A binder for this site has to cover a broad, largely aromatic sheet surface while satisfying the backbone hydrogen bonds of an exposed strand, with charged side chains close by. The target is the C-terminal domain of a beta-galactosidase from an uncultured Bacteroides species, and the binder is an 87-residue miniprotein. All structures and effects here are predictions, and none rests on measurement.

Target sequence: DAGLLCIARHYEGEKILGIFNFSEYDKTARIQETDGIYRDMISGDKMEAVNVELPAYGFLYLKRDAAV

Starting binder: MKIFKLKKKGENYFLYESPDGTWTSEVTKEPAPGSPDGRVLLIKIRISKKGKIIDDFEIIFDKKKKEILESKSYIEGARITYVQLFN

At the outset, the binder's sheet lies against the target's Phe20, Phe22, Ile42, Tyr57, Phe59 and Tyr61, and its C-terminal stretch pairs with the target strand running from Cys6 to His10. Each variant is compared with the reference, the best design up to that point.

K2M with I47V leaves predicted affinity about level. Where the binder's Lys2 only grazes the target, Met2 rests on the target's Ile42 and Ser43 and makes a backbone hydrogen bond to Asp40. Binder Val47 meets target Tyr61 just as isoleucine does. The added contacts bring no net benefit, and the starting design remains the reference.

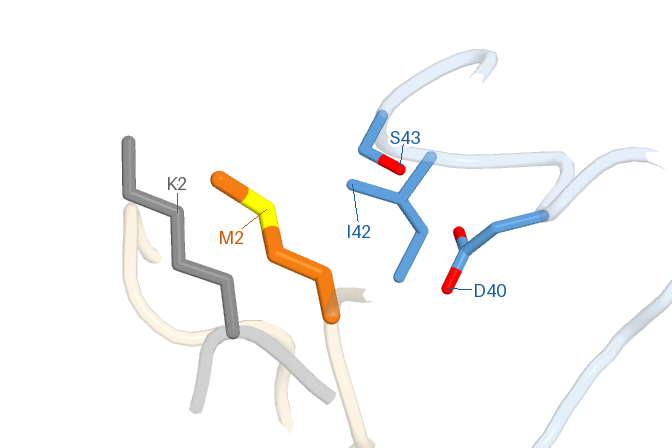
K2M beside target Asp40, Ile42 and Ser43, with the old side chain gray, the new one orange and target residues blue. Dashes in these pictures mark polar contacts in a single prediction; the text counts only contacts that most of the models share.

L85F also makes little difference to the prediction and is dropped. The binder's Leu85 lies against target Ala2 and Leu5, whereas the larger ring merely brushes Gly3, Leu4 and Leu5. This loop position appears to tolerate the bulk without using it.

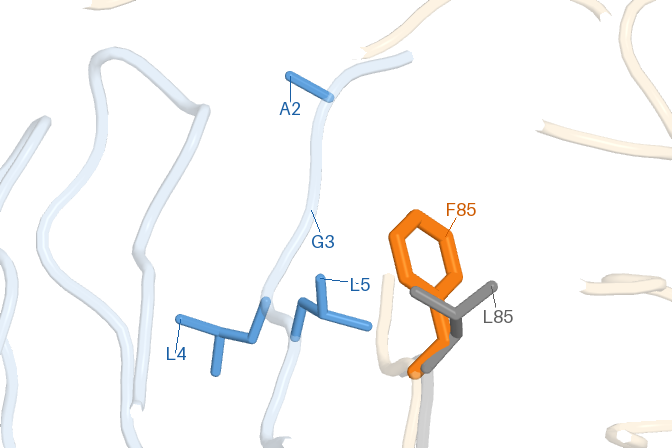
L85F with target Ala2, Gly3, Leu4 and Leu5.

With M1L and K2E together, predicted affinity is higher. The binder's Met1 has no stable partner, but Leu1 packs against target Asp40 and Met47 and forms a backbone hydrogen bond to Asp45. Binder Glu2 engages target Asp40 through a backbone hydrogen bond and lies on Ile42 and Ser43. Further along, binder Leu6 gains backbone pairing with target Tyr57. A better-seated N-terminus is a plausible cause, though the credit cannot be divided. The pair becomes part of the reference.

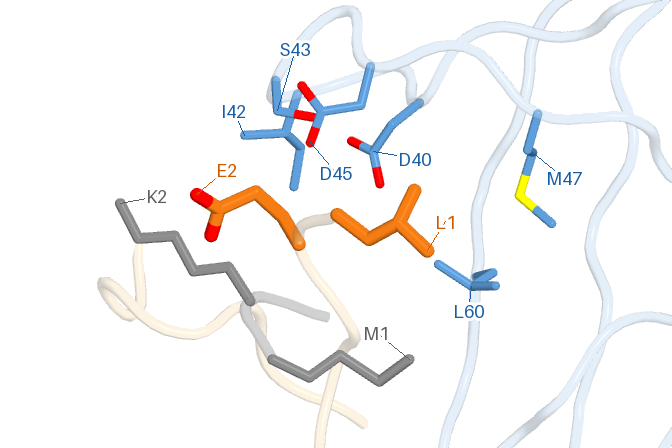
M1L and K2E, with the old binder laid onto the new pose, among target Asp40, Ile42, Ser43, Asp45, Met47 and Leu60.

Y16F combined with D55N comes out ahead in the prediction. Binder Phe16 keeps the tyrosine's contacts with target Phe20, Phe22, Tyr57, Gly58 and Phe59, giving up only a hydrogen bond to the Asn21 backbone. At binder position 55, a salt bridge to target Arg9 is exchanged for a hydrogen bond to Tyr61. Polar groups are costly to strip of water, so shedding a hydroxyl or a charge could each help. Both substitutions are carried forward.

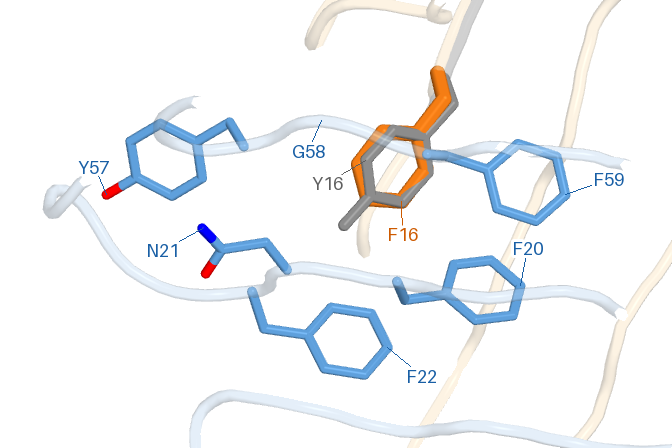
Y16F among target Phe20, Asn21, Phe22, Tyr57, Gly58 and Phe59.

R79Q makes the modelled interaction much weaker. The binder's Arg79 pairs backbone to backbone with target His10, which Gln79 scarcely reaches, and binder Thr81 loses its hydrogen bond to the same histidine. Glutamine has the same backbone groups, so the side chain presumably matters indirectly, by holding this end of the strand in place.

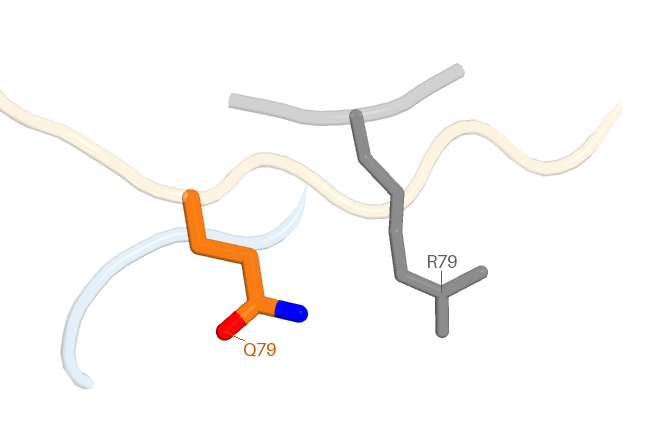
R79Q, with the old binder laid onto the new pose and no target residue near enough to draw.

The double substitution F4Y and F86Y is inferior by the score. Both binder rings keep their contacts: Tyr4 additionally reaches target Tyr61, and Tyr86, still on target Leu4, Ala29 and Arg30, adds a hydrogen bond to the Arg30 backbone. These gains do not explain the decline, and the reference stands.

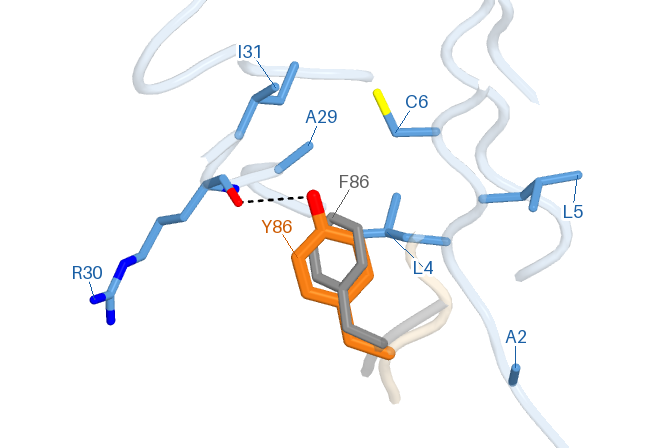
F86Y near target Leu4, Cys6, Ala29, Arg30 and Ile31.

F4Y alone also falls behind in the prediction, so it could account for the preceding result. Like Phe4, the binder's Tyr4 sits on target Ile42 and Phe59 and pairs with the Phe59 backbone. Its added contact with target Tyr61 comes without a new hydrogen bond, which suggests a hydroxyl left unsatisfied in hydrophobic surroundings.

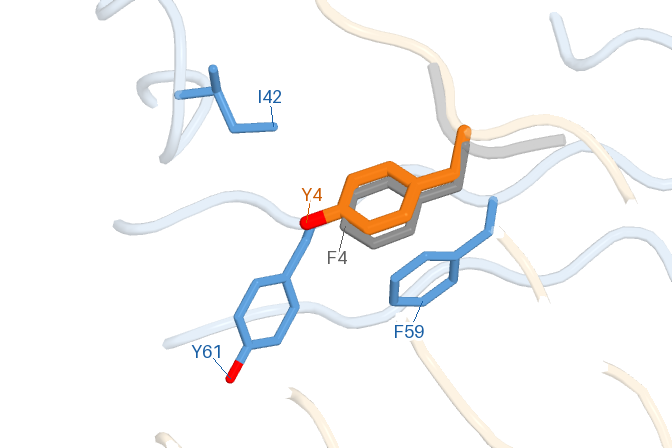
F4Y against target Ile42, Phe59 and Tyr61.

For I3T, predicted affinity is far lower. The binder's Ile3 covers target Pro55, Gly58 and Leu60, while the smaller, more polar threonine finds no lasting contact. Binder Leu1 also loses its hold on target Asp45, Met47 and Leu60. Ile3 thus seems to anchor the N-terminal segment around it.

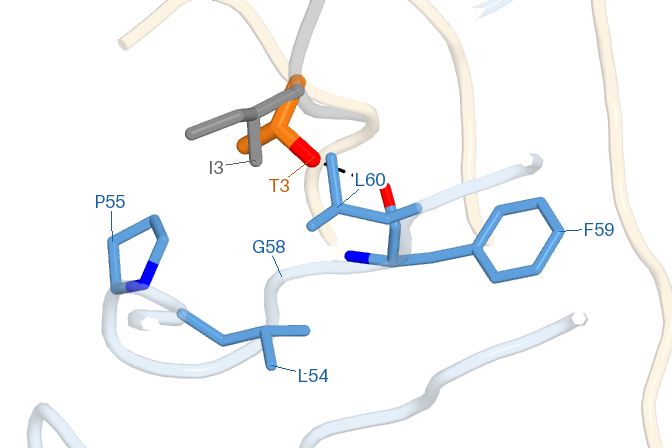
I3T with target Leu54, Pro55, Gly58, Phe59 and Leu60.

L1K finishes far behind in the prediction. The binder's Lys1 retains the leucine's contacts with target Asp40, Asp45, Met47 and Leu60, and adds a hydrogen bond to the Glu53 backbone. The contacts alone do not explain the loss. It may reflect the cost of a charge beside Met47 and Leu60, with no salt bridge to the nearby acids in return.

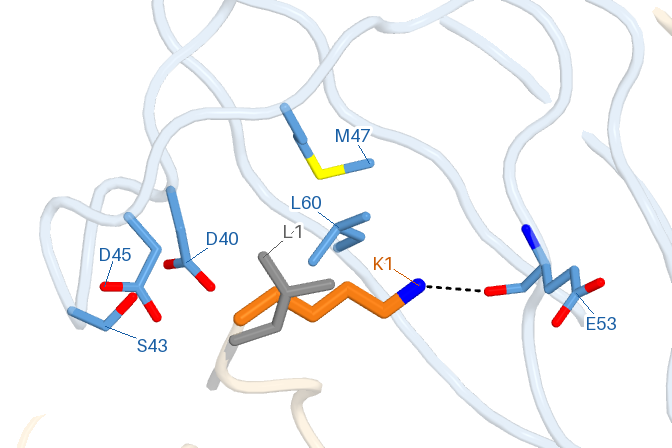
L1K near target Asp40, Asp45, Met47, Glu53 and Leu60.

When E2K and K9E are made together, the modelled interaction gets much weaker. Binder Lys2 leaves target Asp40, Ile42 and Ser43 and only skims Pro55, while binder Glu9 loses the lysine's contact with target Tyr57. The binder's Leu1 and Ile3 shed hydrophobic contacts too. The N-terminus appears displaced, and either charge reversal could be responsible.

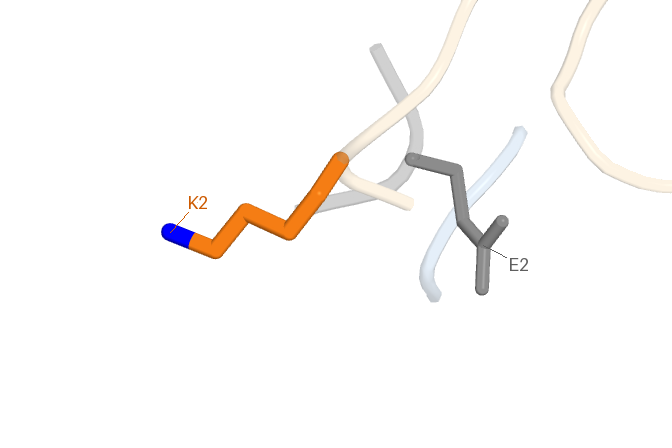
E2K, with the old binder laid onto the new pose and no target residue close enough to show.

E2N lowers predicted affinity. The binder's Asn2 preserves the backbone hydrogen bond to target Asp40 and the contact with Ile42, and even hydrogen-bonds to Ser43. Glutamate's length or charge may suit this spot better, but the contacts do not show why, and Glu2 stays.

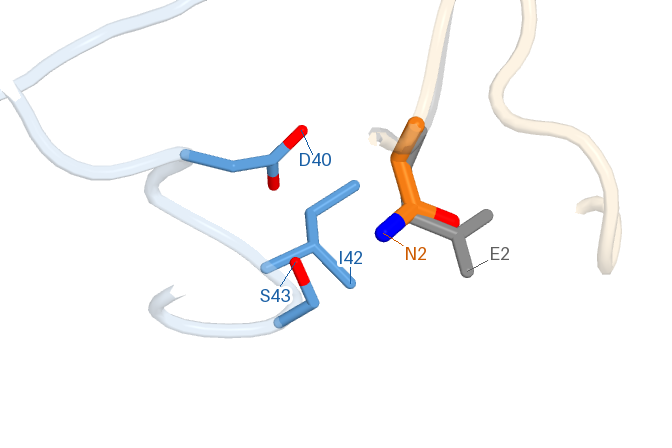
E2N beside target Asp40, Ile42 and Ser43.

I45V with A78F is roughly tied with the reference by the score. Binder Val45 still meets target Phe20, and binder Phe78 adds target Ile16 to the alanine's contacts with Arg9 and Tyr11. Binder Thr81 loses its hydrogen bond to target His10. Either these changes are minor or they offset one another, and neither substitution is kept.

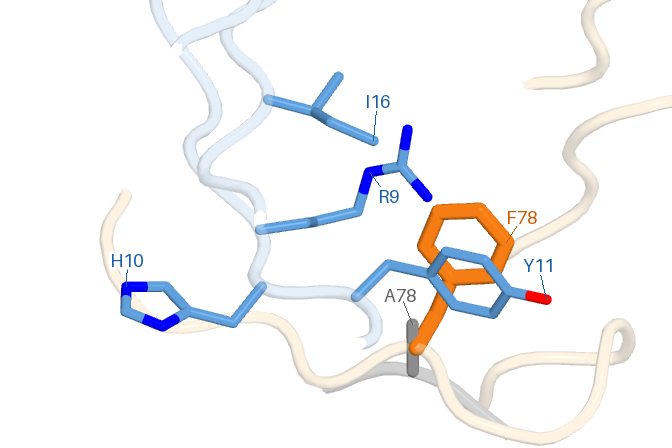
A78F with target Arg9, His10, Tyr11 and Ile16.

E76N with V83L is greatly inferior by the score. Binder position 76 stays at the fringe of target Tyr11. Binder Leu83 is more engaged than the loosely placed valine, pairing with the target's Cys6 backbone and touching Ala8, Leu17 and Glu33. Meanwhile binder Ile80 comes off target Arg9, and binder Lys29 off target Phe22. A local gain may be disturbing the wider fit, though neither substitution is tested alone.

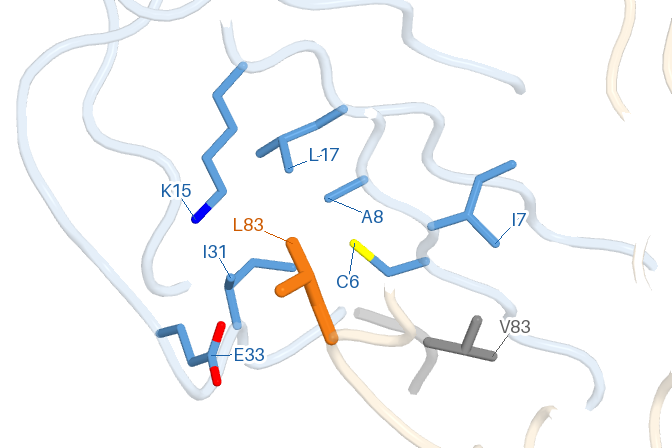
V83L among target Cys6, Ile7, Ala8, Leu17, Ile31 and Glu33.

Under T81S, the modelled interaction gets weaker. The binder's Thr81 pairs with the target's Ala8 backbone and both packs against and hydrogen-bonds to His10, but serine keeps only a faint contact with that histidine. Threonine's branched side chain favors strand geometry, so losing the methyl group probably loosens the pairing.

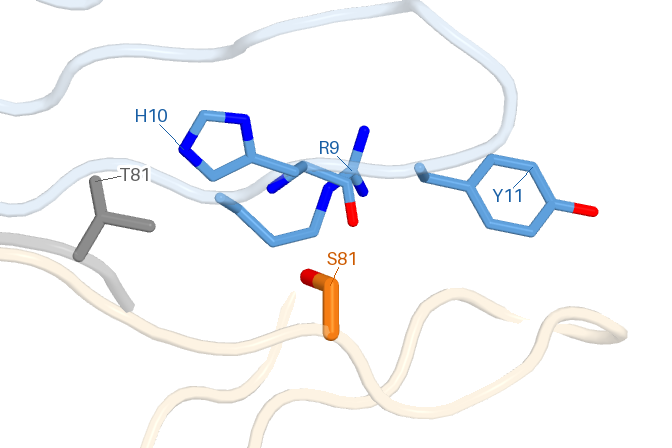
T81S, with the old binder laid onto the new pose, near target Arg9, His10 and Tyr11.

Predicted affinity drops sharply with E2H and K9W. Binder His2 reproduces the glutamate's contacts with target Asp40, Ile42 and Ser43, whereas binder Trp9 fails to settle on target Tyr57 as lysine does. Both variants that replace Lys9 fare badly, but both also remove Glu2, so the lysine's own contribution remains uncertain.

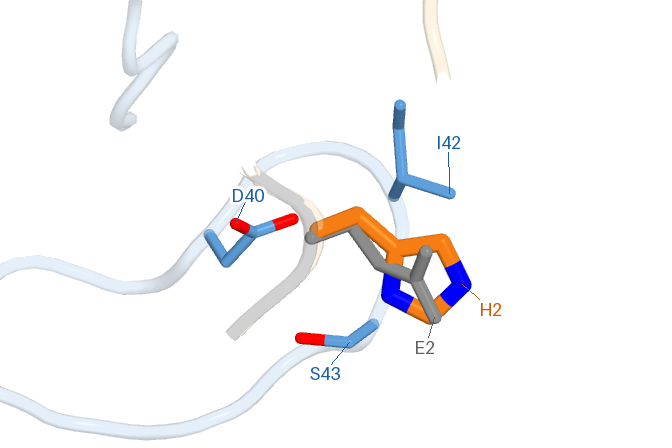
E2H beside target Asp40, Ile42 and Ser43.

F86N is superior by the score and enters the reference. The binder's Phe86 pairs with the backbone of target Gly3 and Leu4 and lies on Leu4, Ala29 and Arg30. Asn86 instead pairs with the target's Arg30 backbone and hydrogen-bonds to Gln32, and binder Gln84 gains backbone pairing with Gln32 as well. The small polar residue apparently lets the tail follow a different stretch of the target, repaying the lost aromatic packing.

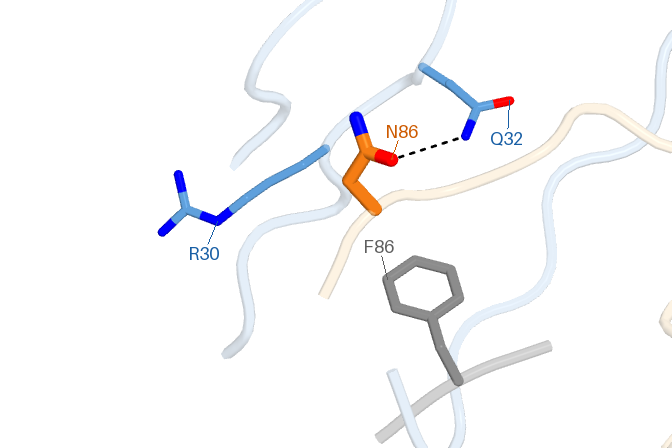
F86N, with the old binder laid onto the new pose, beside target Arg30 and Gln32.

I59W puts the design far behind in the prediction. The binder's Ile59 hardly meets target Ile7, while tryptophan packs against both Leu5 and Ile7. However, binder Gln84 and Asn86 lose contacts with target Gln32, and binder Lys29 leaves target Phe22. The large ring probably pushes other parts of the interface out of position.

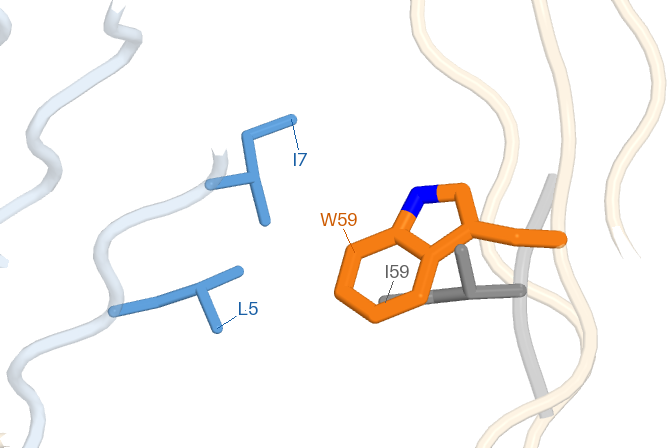
I59W against target Leu5 and Ile7.

With F16I and Y82H, predicted affinity is much lower. Binder Ile16 retains target Tyr57 and Phe59 but gives up the ring's contacts with Phe20, Phe22 and Gly58. Binder His82 only brushes target Leu5, which the tyrosine packs against, and binder Leu1 loses several contacts. Poorer filling of the aromatic cluster is a likely contributor, although the two substitutions cannot be separated.

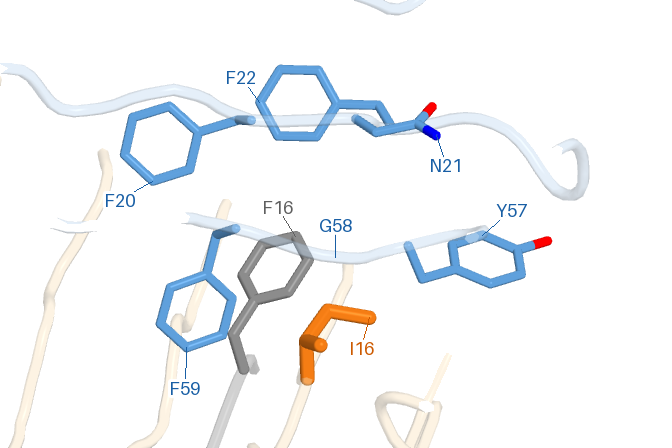
F16I among target Phe20, Phe22, Tyr57, Gly58 and Phe59.

N87D leaves the modelled interaction essentially unchanged and is not adopted. The binder's Asn87 rests on target Asp1, while aspartate makes only glancing contact with Asp1 and Arg30. This terminal side chain seems to contribute little.

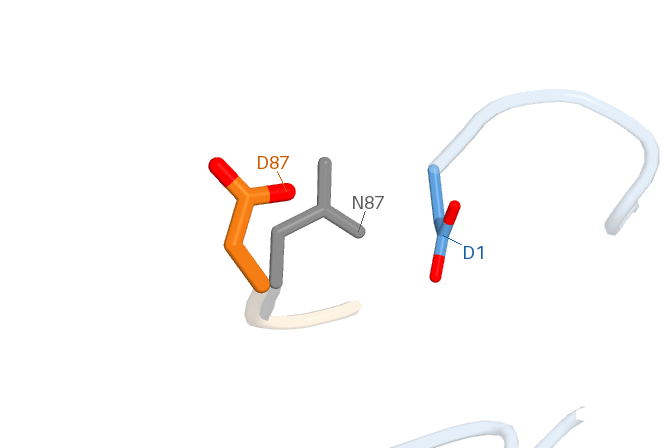
N87D near target Asp1.

The best design carries M1L, K2E, Y16F, D55N and F86N. It comes out far ahead of the starting design in the prediction, and its interface is modelled with confidence.

Final binder: LEIFKLKKKGENYFLFESPDGTWTSEVTKEPAPGSPDGRVLLIKIRISKKGKIINDFEIIFDKKKKEILESKSYIEGARITYVQLNN

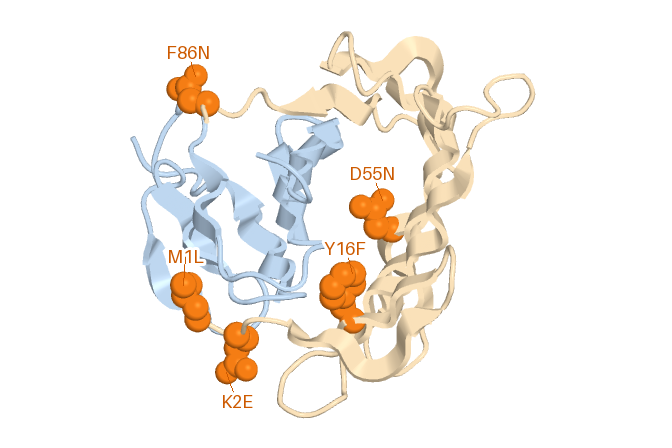
The whole final complex, with the target pale blue, the binder pale orange and side chains that differ from the start as orange spheres.

The predictions favor a binder that covers this target's hydrophobic face and secures both ends of its own chain. At the N-terminus, they favor leucine at position 1 against target Met47 and Leu60, glutamate at 2 beside Ile42 and Ser43, and isoleucine at 3 on Pro55 and Leu60. Phenylalanine suits binder position 4, over target Ile42 and Phe59. The preferred design also has Phe16 in the cluster of target Phe20, Phe22, Tyr57 and Phe59, and a neutral Asn55 facing target Tyr61, though these are supported only by combined substitutions. Toward the C-terminus, binder Arg79 and the branched Thr81 support pairing with target His10 and Ala8, and a small polar Asn86 lets the tail pair with target Arg30 and Gln32.

The predictions argue against lysine at binder position 1, a small polar residue at 3, a ring hydroxyl at 4, tryptophan at 59 and shorter side chains at 79 or 81. Binder positions 85 and 87 look more forgiving. An extra contact or hydrogen bond often brings no predicted gain here, so each substitution is best judged by whether the strand pairing and the N-terminal packing survive it.